The target is a cell wall hydrolase from Alphaproteobacteria.

Target sequence: MMFEPAHVLAAALALSSAGLENRHDPADVACLALNVYHEARGESVTGQAAVAHVTLNRVRNPRFPDSVCAVVTQQARGVCQFSWVCNDPGQPRNRTALKRAYQVAVDTLAGRRADPTNGATYFFSRRIPTPDWARRMRETTAIDNHRFFRQG

Starting binder: MKKKIVFNFDFPFKDKKSKIIVLKNMKQFLKFLLEDSKDNPEIREELIEQLEQVEEELKEDIK

The two are predicted to dock like this:
Amino acid sequence: MMFEPAHVLAAALALSSAGLENRHDPADVACLALNVYHEARGESVTGQAAVAHVTLNRVRNPRFPDSVCAVVTQQARGVCQFSWVCNDPGQPRNRTALKRAYQVAVDTLAGRRADPTNGATYFFSRRIPTPDWARRMRETTAIDNHRFFRQG
Amino acid sequence: MKKKIVFNFDFPFKDKKSKIIVLKNMKQFLKFLLEDSKDNPEIREELIEQLEQVEEELKEDIK
């Protein structure tokens, strides 16, 4: 994938137009992109698309909130589902990674990136011990430094 | 005076703290895009309007 300024600006304009007709709300696009940035900025494009799809799979699942920003900011039992939201991450400082995350978010919302997770709604980093919740779920795939899971 | 893009900040943020964190992050992205758009006045004008909306929403939420 080649990152050119014109392509990034075209994606930003599409994001900016999202509320006019059948487009996505710009805030939801930002929430998706920020979730990808904070959770996966060091992963491959496929790993970033995987995190984006987990987020969207939750939006489409009635067990979760029905908007991207609500999913990204969701707390369960007082714990943020995506820890960067509860822990002050500071302002994003990696310009290239942030632009890539926005491009991945836009591409995913537009349907241009297939779901590599087979419908996963959970993931965790391979760098941490397996969480207890993962034992109750079906692992669907592993991509880069994440393992992906779905219920049932 | 075309209102092409209006951010909808009424959708369900669970709390104001999370909204503020997201808006601060979005503000930084818009600033990066402005830096990249020096050669395109139409894109710059649009980005400036978006940045103003985000900044105004932040002022309301921080109050």

All structures and binding effects here are computational predictions, and none was measured.

The first variant combines p.Met26Ile and p.Leu47Gln, and is predicted to bind far more weakly than the starting design, which remains the reference. Binder Met26, in helix 1, lies against target Ala27 and Ala30, while Leu47, in helix 2, has no stable partner. The variant cannot be placed reliably on the target. A branched isoleucine may fit the alanines poorly, or glutamine may disturb the binder's fold, but the effects cannot be separated.

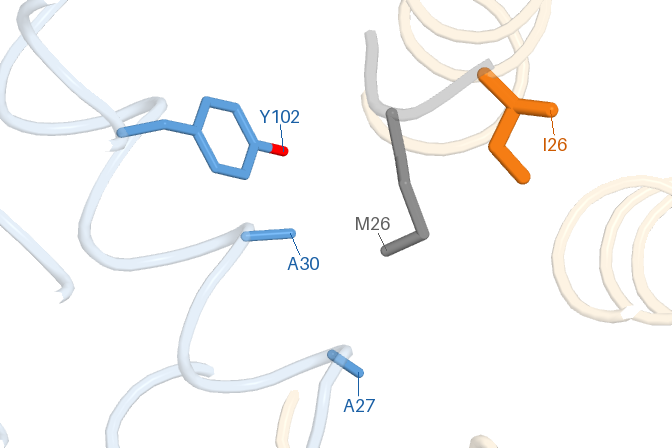
p.Met26Ile overlaid on the reference pose near target Ala27, Ala30 and Tyr102, with the old side chain gray, the new one orange and target residues blue. Dashes in these pictures mark polar contacts in a single prediction; some don't hold up in repeat predictions, and the text doesn't count them.

The loop change p.Lys14Ile is expected to enhance affinity, and becomes the reference. Lysine has no lasting target contact, whereas isoleucine rests against target Thr73. The binder also shifts: its Ser18 hydrogen-bonds to the backbone of target Val85 and its Phe32 reaches target Lys99, while its Pro12, Phe13 and Asn25 lose contacts. A shorter, uncharged side chain may let the loop settle more comfortably.

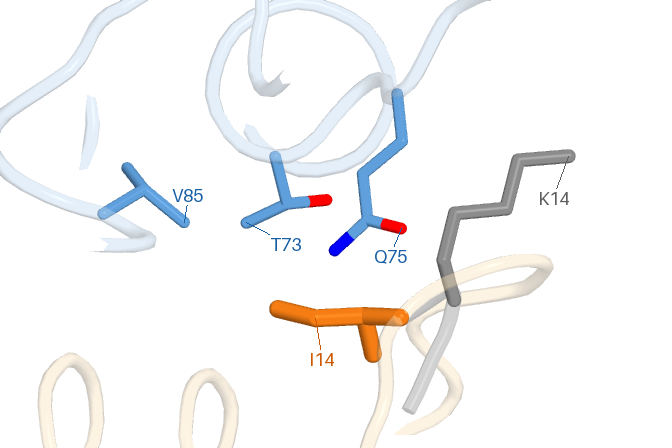
p.Lys14Ile with target Thr73, Gln75 and Val85.

With p.Asn40Asp, the modelled interaction gets weaker, so the reference stands. Neither side chain holds a target contact from this loop position. Elsewhere, binder Asn25 and Phe32 reach target Pro92, while Phe32 leaves target Lys99 and binder Gln50 leaves target Pro26. The added negative charge may be unwelcome, but the contacts offer no clear explanation.

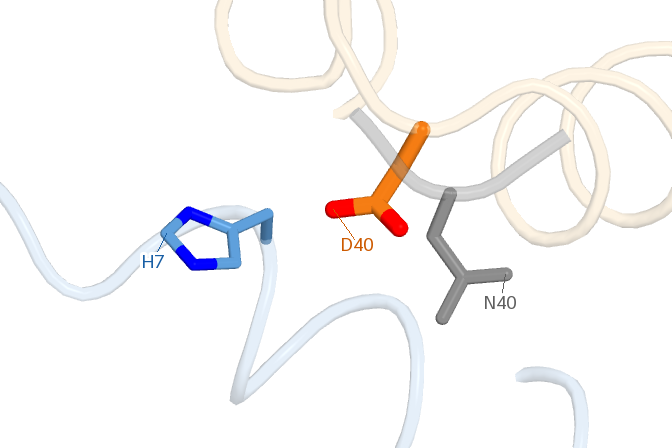
p.Asn40Asp with target His7.

Together, p.Ile21Glu and p.Ile43Glu are computed to be strongly unfavorable and are dropped. In the reference, binder Ile21 meets target Val85 and Asp88, and binder Ile43 meets target Ala10. The variant has no dependable binding arrangement. One carboxylate beside an aspartate and another against a nonpolar surface could each be costly.

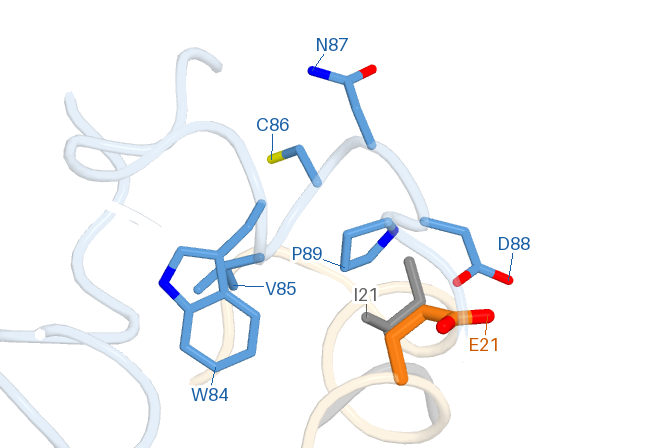
p.Ile21Glu overlaid on the reference pose near target Trp84, Val85 and Asp88.

The pair p.Ile21Thr and p.Glu35Tyr leaves predicted affinity about the same and is not kept. In helix 1, Thr21 retains target Asp88 but loses Val85, and Tyr35 lies against target Arg95 in place of a salt bridge. Binder Ile14 leaves target Thr73, and binder Asn25 gains target Pro92. Neither the valine contact nor this salt bridge appears essential.

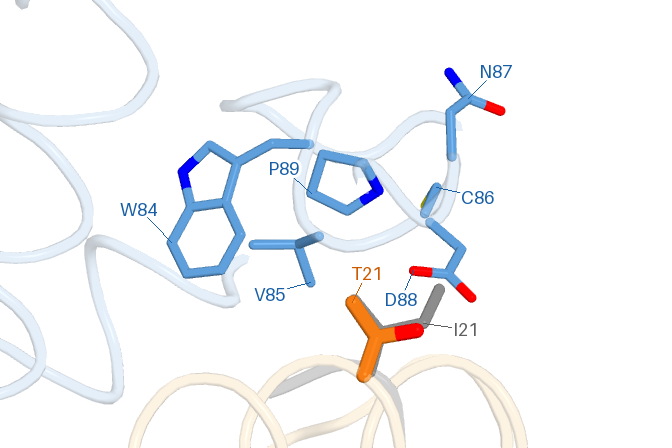
p.Ile21Thr with target Val85, Asp88 and Pro89.

Next, p.Asn8Arg is computed to be neutral, and the reference holds. Both side chains only graze target Asp25 and Ala27 from the binder's loop. Arginine forms no salt bridge with the aspartate, so a nearby opposite charge seems insufficient by itself.

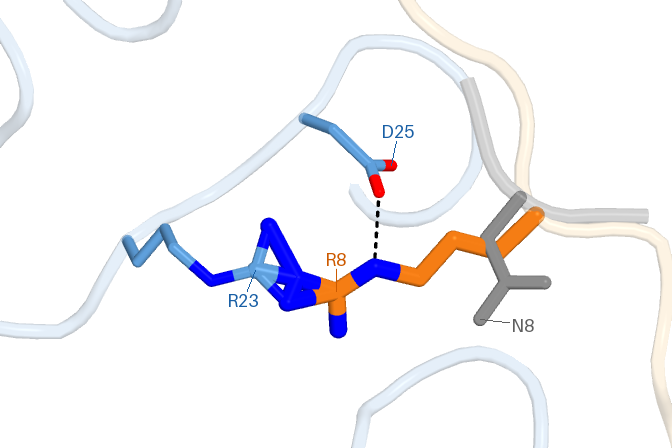
p.Asn8Arg with target Arg23 and Asp25.

A variant carrying p.Asn25Gln and p.Phe29Leu, both in helix 1, is predicted to bind more tightly and becomes the reference. Gln25 keeps asparagine's contacts with target Leu34 and Trp84 and its hydrogen bond to His38, and adds Pro92 and a hydrogen bond to the Gly90 backbone. Leu29 gives up target Ala33 but retains Ala30, Leu98 and Tyr102. Binder Gln28 now hydrogen-bonds to target Gln91, and helix 2 gains contacts with target Leu9 and Leu13. The longer amide plausibly spans the site better, and the smaller leucine may ease the fit, though neither can be credited alone.

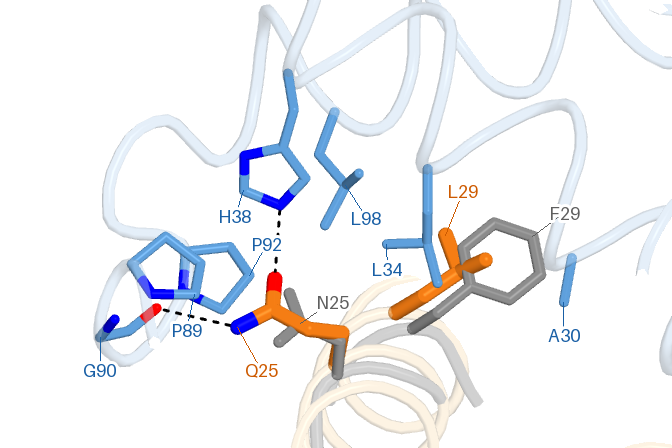
p.Asn25Gln and p.Phe29Leu with target Ala30, Leu34, His38, Gly90, Pro92 and Leu98.

Combining p.Val22Ile with p.Glu46Asp is expected to reduce affinity, and neither is carried forward. Ile22, in helix 1, keeps target Trp84 but loses Val85. In helix 2, the shorter Asp46 leaves target Leu13 and merely brushes Ser17. Binder Ser18 also loses its hydrogen bond to the target Val85 backbone. Extra bulk at 22 or reduced reach at 46 could be responsible.

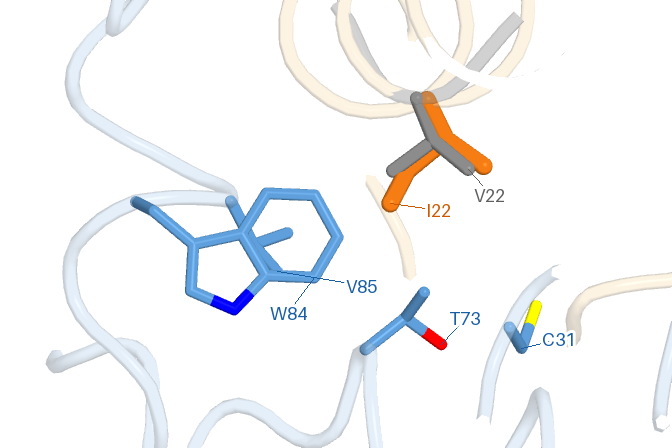
p.Val22Ile with target Cys31, Thr73, Trp84 and Val85.

The modelled interaction gets stronger with p.Phe7Met, which joins the reference. This loop residue lies against target Pro26 and Ala27 both before and after, so the contacts alone do not explain the gain. A flexible, nonpolar chain may follow that surface better than a rigid ring.

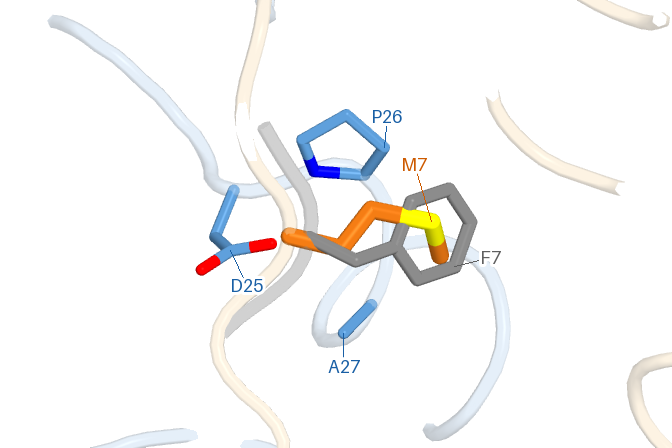
p.Phe7Met with target Asp25, Pro26 and Ala27.

For p.Gln28Ala with p.Glu60Lys, predicted binding is essentially unchanged, and the reference stays. Ala28 still touches target Pro92 but loses Gln91 and its hydrogen bond, while position 60, in helix 2, has no stable partner either way. Binder Asp36 loses its salt bridge to target Arg95, and binder Ile21 and Gln25 gain target Cys86 and Pro89, respectively. The Gln91 bond seems dispensable.

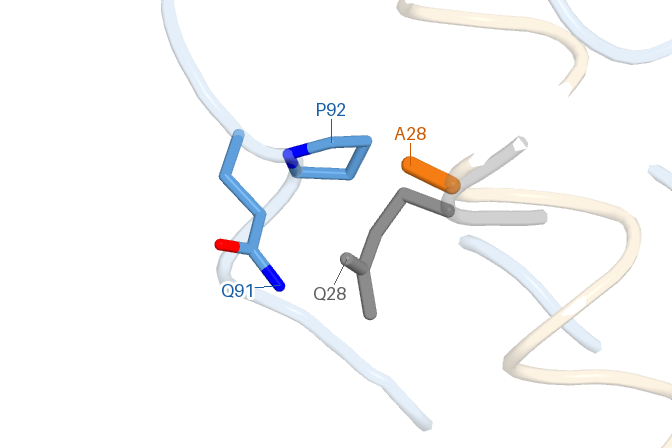
p.Gln28Ala with target Gln91 and Pro92.

The helix 1 changes p.Phe32Met and p.Leu33Gln make little difference to computed affinity and are set aside. Methionine preserves the contacts with target Arg95, Leu98 and Lys99, suggesting that a ring is unnecessary. Gln33 loses target Leu9 but stays against Tyr102 and hydrogen-bonds to it, perhaps offsetting the lost nonpolar contact.

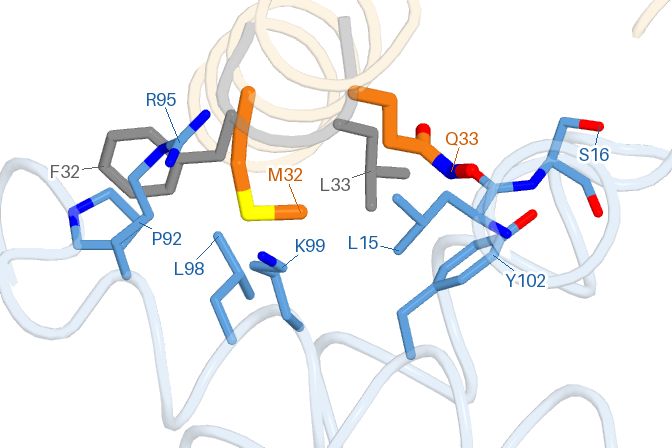
p.Phe32Met and p.Leu33Gln with target Arg95, Leu98, Lys99 and Tyr102.

The variant with p.Phe32Ile and p.Ile43Met is predicted to bind about as well as the reference, which is retained. Ile32 keeps target Arg95 and Lys99 but misses Leu98. Met43 loses target Leu9 and Ala10, and binder Glu46 leaves target Leu13. This suggests that the helix 2 contacts contribute only modestly.

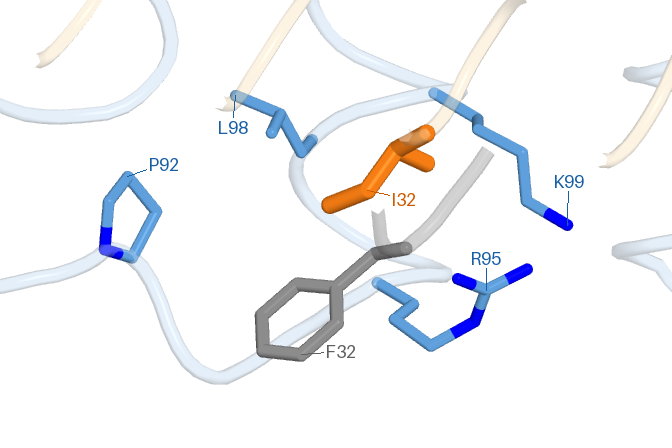
p.Phe32Ile with target Arg95, Leu98 and Lys99.

On its own, p.Phe32Tyr has no clear effect on modelled binding and is not adopted. The ring stays against target Arg95 and Leu98 but loses Lys99, and the hydroxyl can hydrogen-bond to the target Pro92 backbone. That new bond may only repay the cost of taking a polar group out of water.

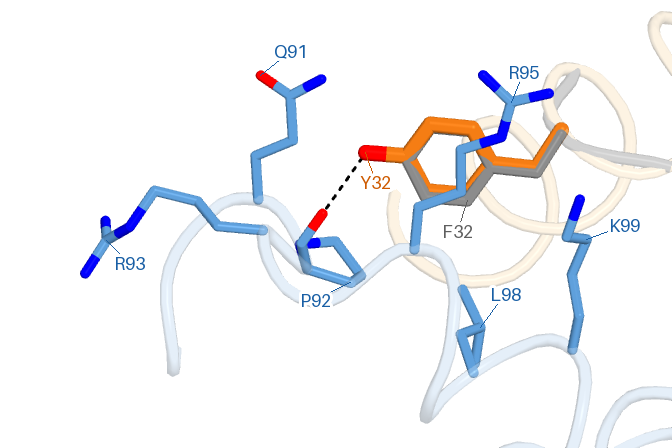
p.Phe32Tyr with target Pro92, Arg95, Leu98 and Lys99.

The combination of p.Phe13Gly and p.Ile43Ala is computed to be favorable and becomes the reference. In the loop, Gly13 gives up phenylalanine's contact with target Pro65 and just skims Gln75, to which binder Asp15 now hydrogen-bonds. Ala43 keeps target Leu9 but not Ala10. Binder Leu33 loses target Leu9, and binder Asp36 loses target Arg95 and Lys99. Glycine may free the loop, or alanine may suit the helix better; the contacts do not settle which matters.

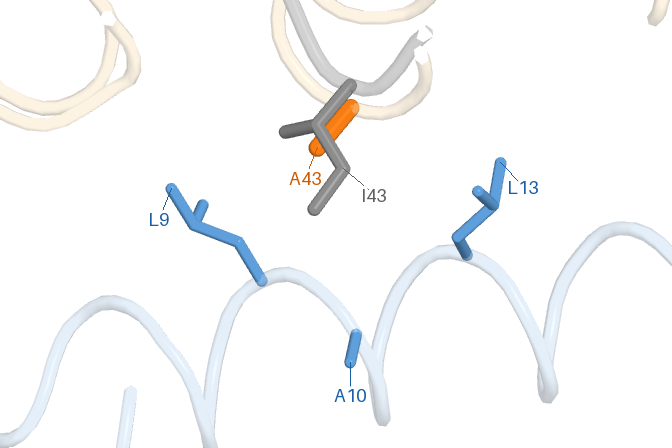
p.Ile43Ala with target Leu9, Ala10 and Leu13.

With p.Ile14Thr, expected affinity stays level, so isoleucine remains. Threonine still lies against target Thr73 and adds hydrogen bonds to its backbone and to Gln75. At this loop position, the new bonds may simply replace bonds to water.

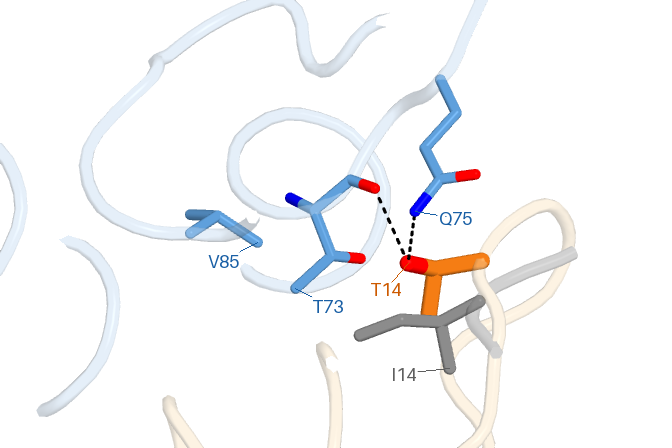
p.Ile14Thr with target Thr73, Gln75 and Val85.

The change p.Asn40Phe is computed to be about neutral and is left out. Asparagine only skirts target Pro5, Ala6 and Leu9, whereas phenylalanine sits against them. The ring suits these nonpolar residues chemically, and the contacts do not reveal why it brings no gain.

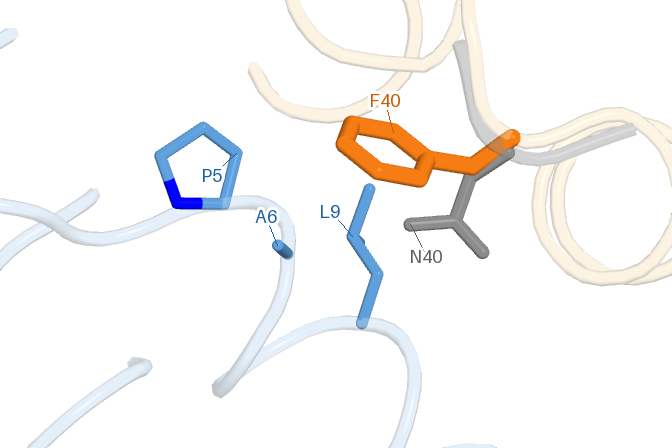
p.Asn40Phe with target Pro5, Ala6 and Leu9.

Predicted binding holds steady with p.Glu42Asp, and the reference is unchanged. Both acids make only marginal contact with target Leu13 from helix 2, so shortening the side chain probably removes little.

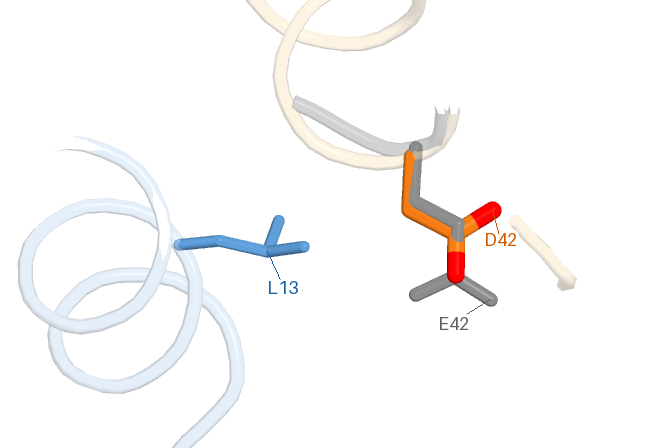
p.Glu42Asp with target Leu13.

Under p.Ile14Ala, the modelled interaction is much the same, and the change is not retained. Alanine still touches target Thr73, although binder Asp15 loses its hydrogen bond to target Gln75. Since alanine and threonine both serve here, the earlier gain may owe more to removing lysine than to adding isoleucine.

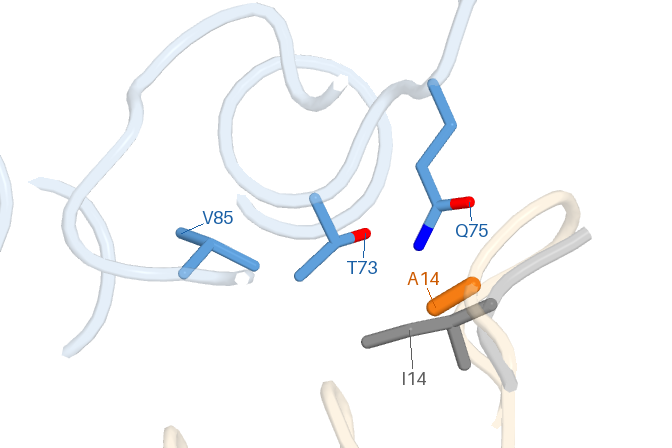
p.Ile14Ala with target Thr73, Gln75 and Val85.

The p.Met7Arg variant is predicted to bind more weakly and is discarded. Arginine loses methionine's contacts with target Pro26 and Ala27. Nearby, binder Ile5 leaves target Ser16, and the backbone of binder Asn8 loses its hydrogen bond to target Asp25. A charged side chain probably prefers water to this nonpolar patch, loosening the loop.

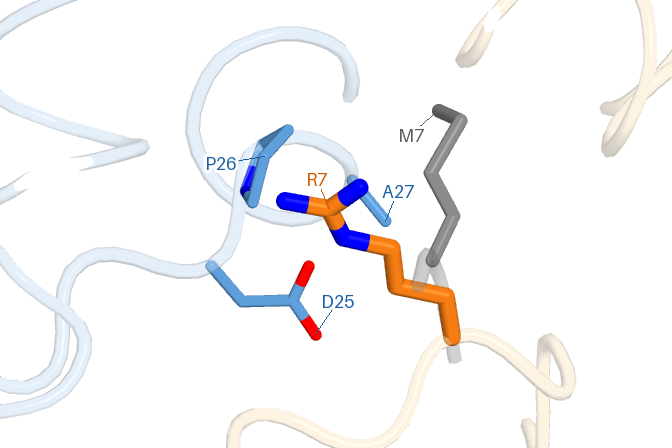
p.Met7Arg with target Asp25, Pro26 and Ala27.

The best design carries p.Phe7Met, p.Phe13Gly, p.Lys14Ile, p.Asn25Gln, p.Phe29Leu and p.Ile43Ala. It is predicted to bind far more tightly than the start, with a confidently modelled interface.

Final binder: MKKKIVMNFDFPGIDKKSKIIVLKQMKQLLKFLLEDSKDNPEAREELIEQLEQVEEELKEDIK

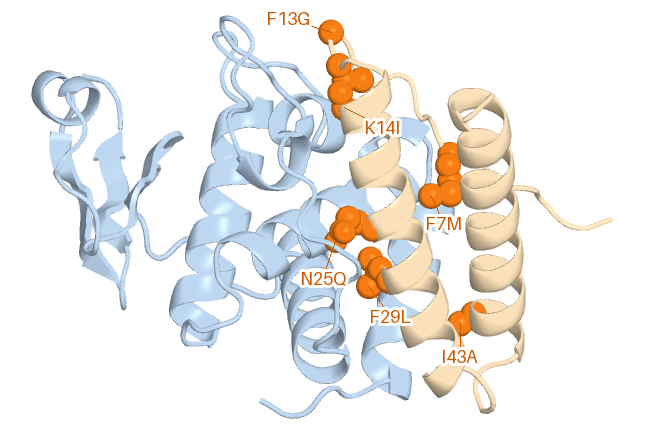
The final complex, with the target pale blue, the binder pale orange and side chains that differ from the start as orange spheres.

The predictions favor an interface built on binder helix 1. Gln25 supplies an amide that reaches both target His38 and the Gly90 backbone. Around it, nonpolar side chains cover the target: Ile21 and Val22 at Val85 and Trp84, Met26 at Ala27 and Ala30, and Leu29 at Leu34, Leu98 and Tyr102. The support for these choices comes from paired changes. Binder position 32 accepts varied large, uncharged side chains beside target Arg95. Binder Glu35 and Asp36 complement target Arg95 and Lys99, though individual salt bridges appear expendable.

In the binder's loop, the predictions favor flexible, nonpolar methionine at 7, against target Pro26 and Ala27, and a compact, uncharged residue at 14, against target Thr73. Glycine at 13 and alanine at 43 are favored as a pair. They disfavor arginine at 7, lysine at 14 and aspartate at 40, as well as the combinations of Glu21 with Glu43, Ile26 with Gln47, and Ile22 with Asp46. Extra hydrogen bonds or bulk at the margins bring little predicted benefit.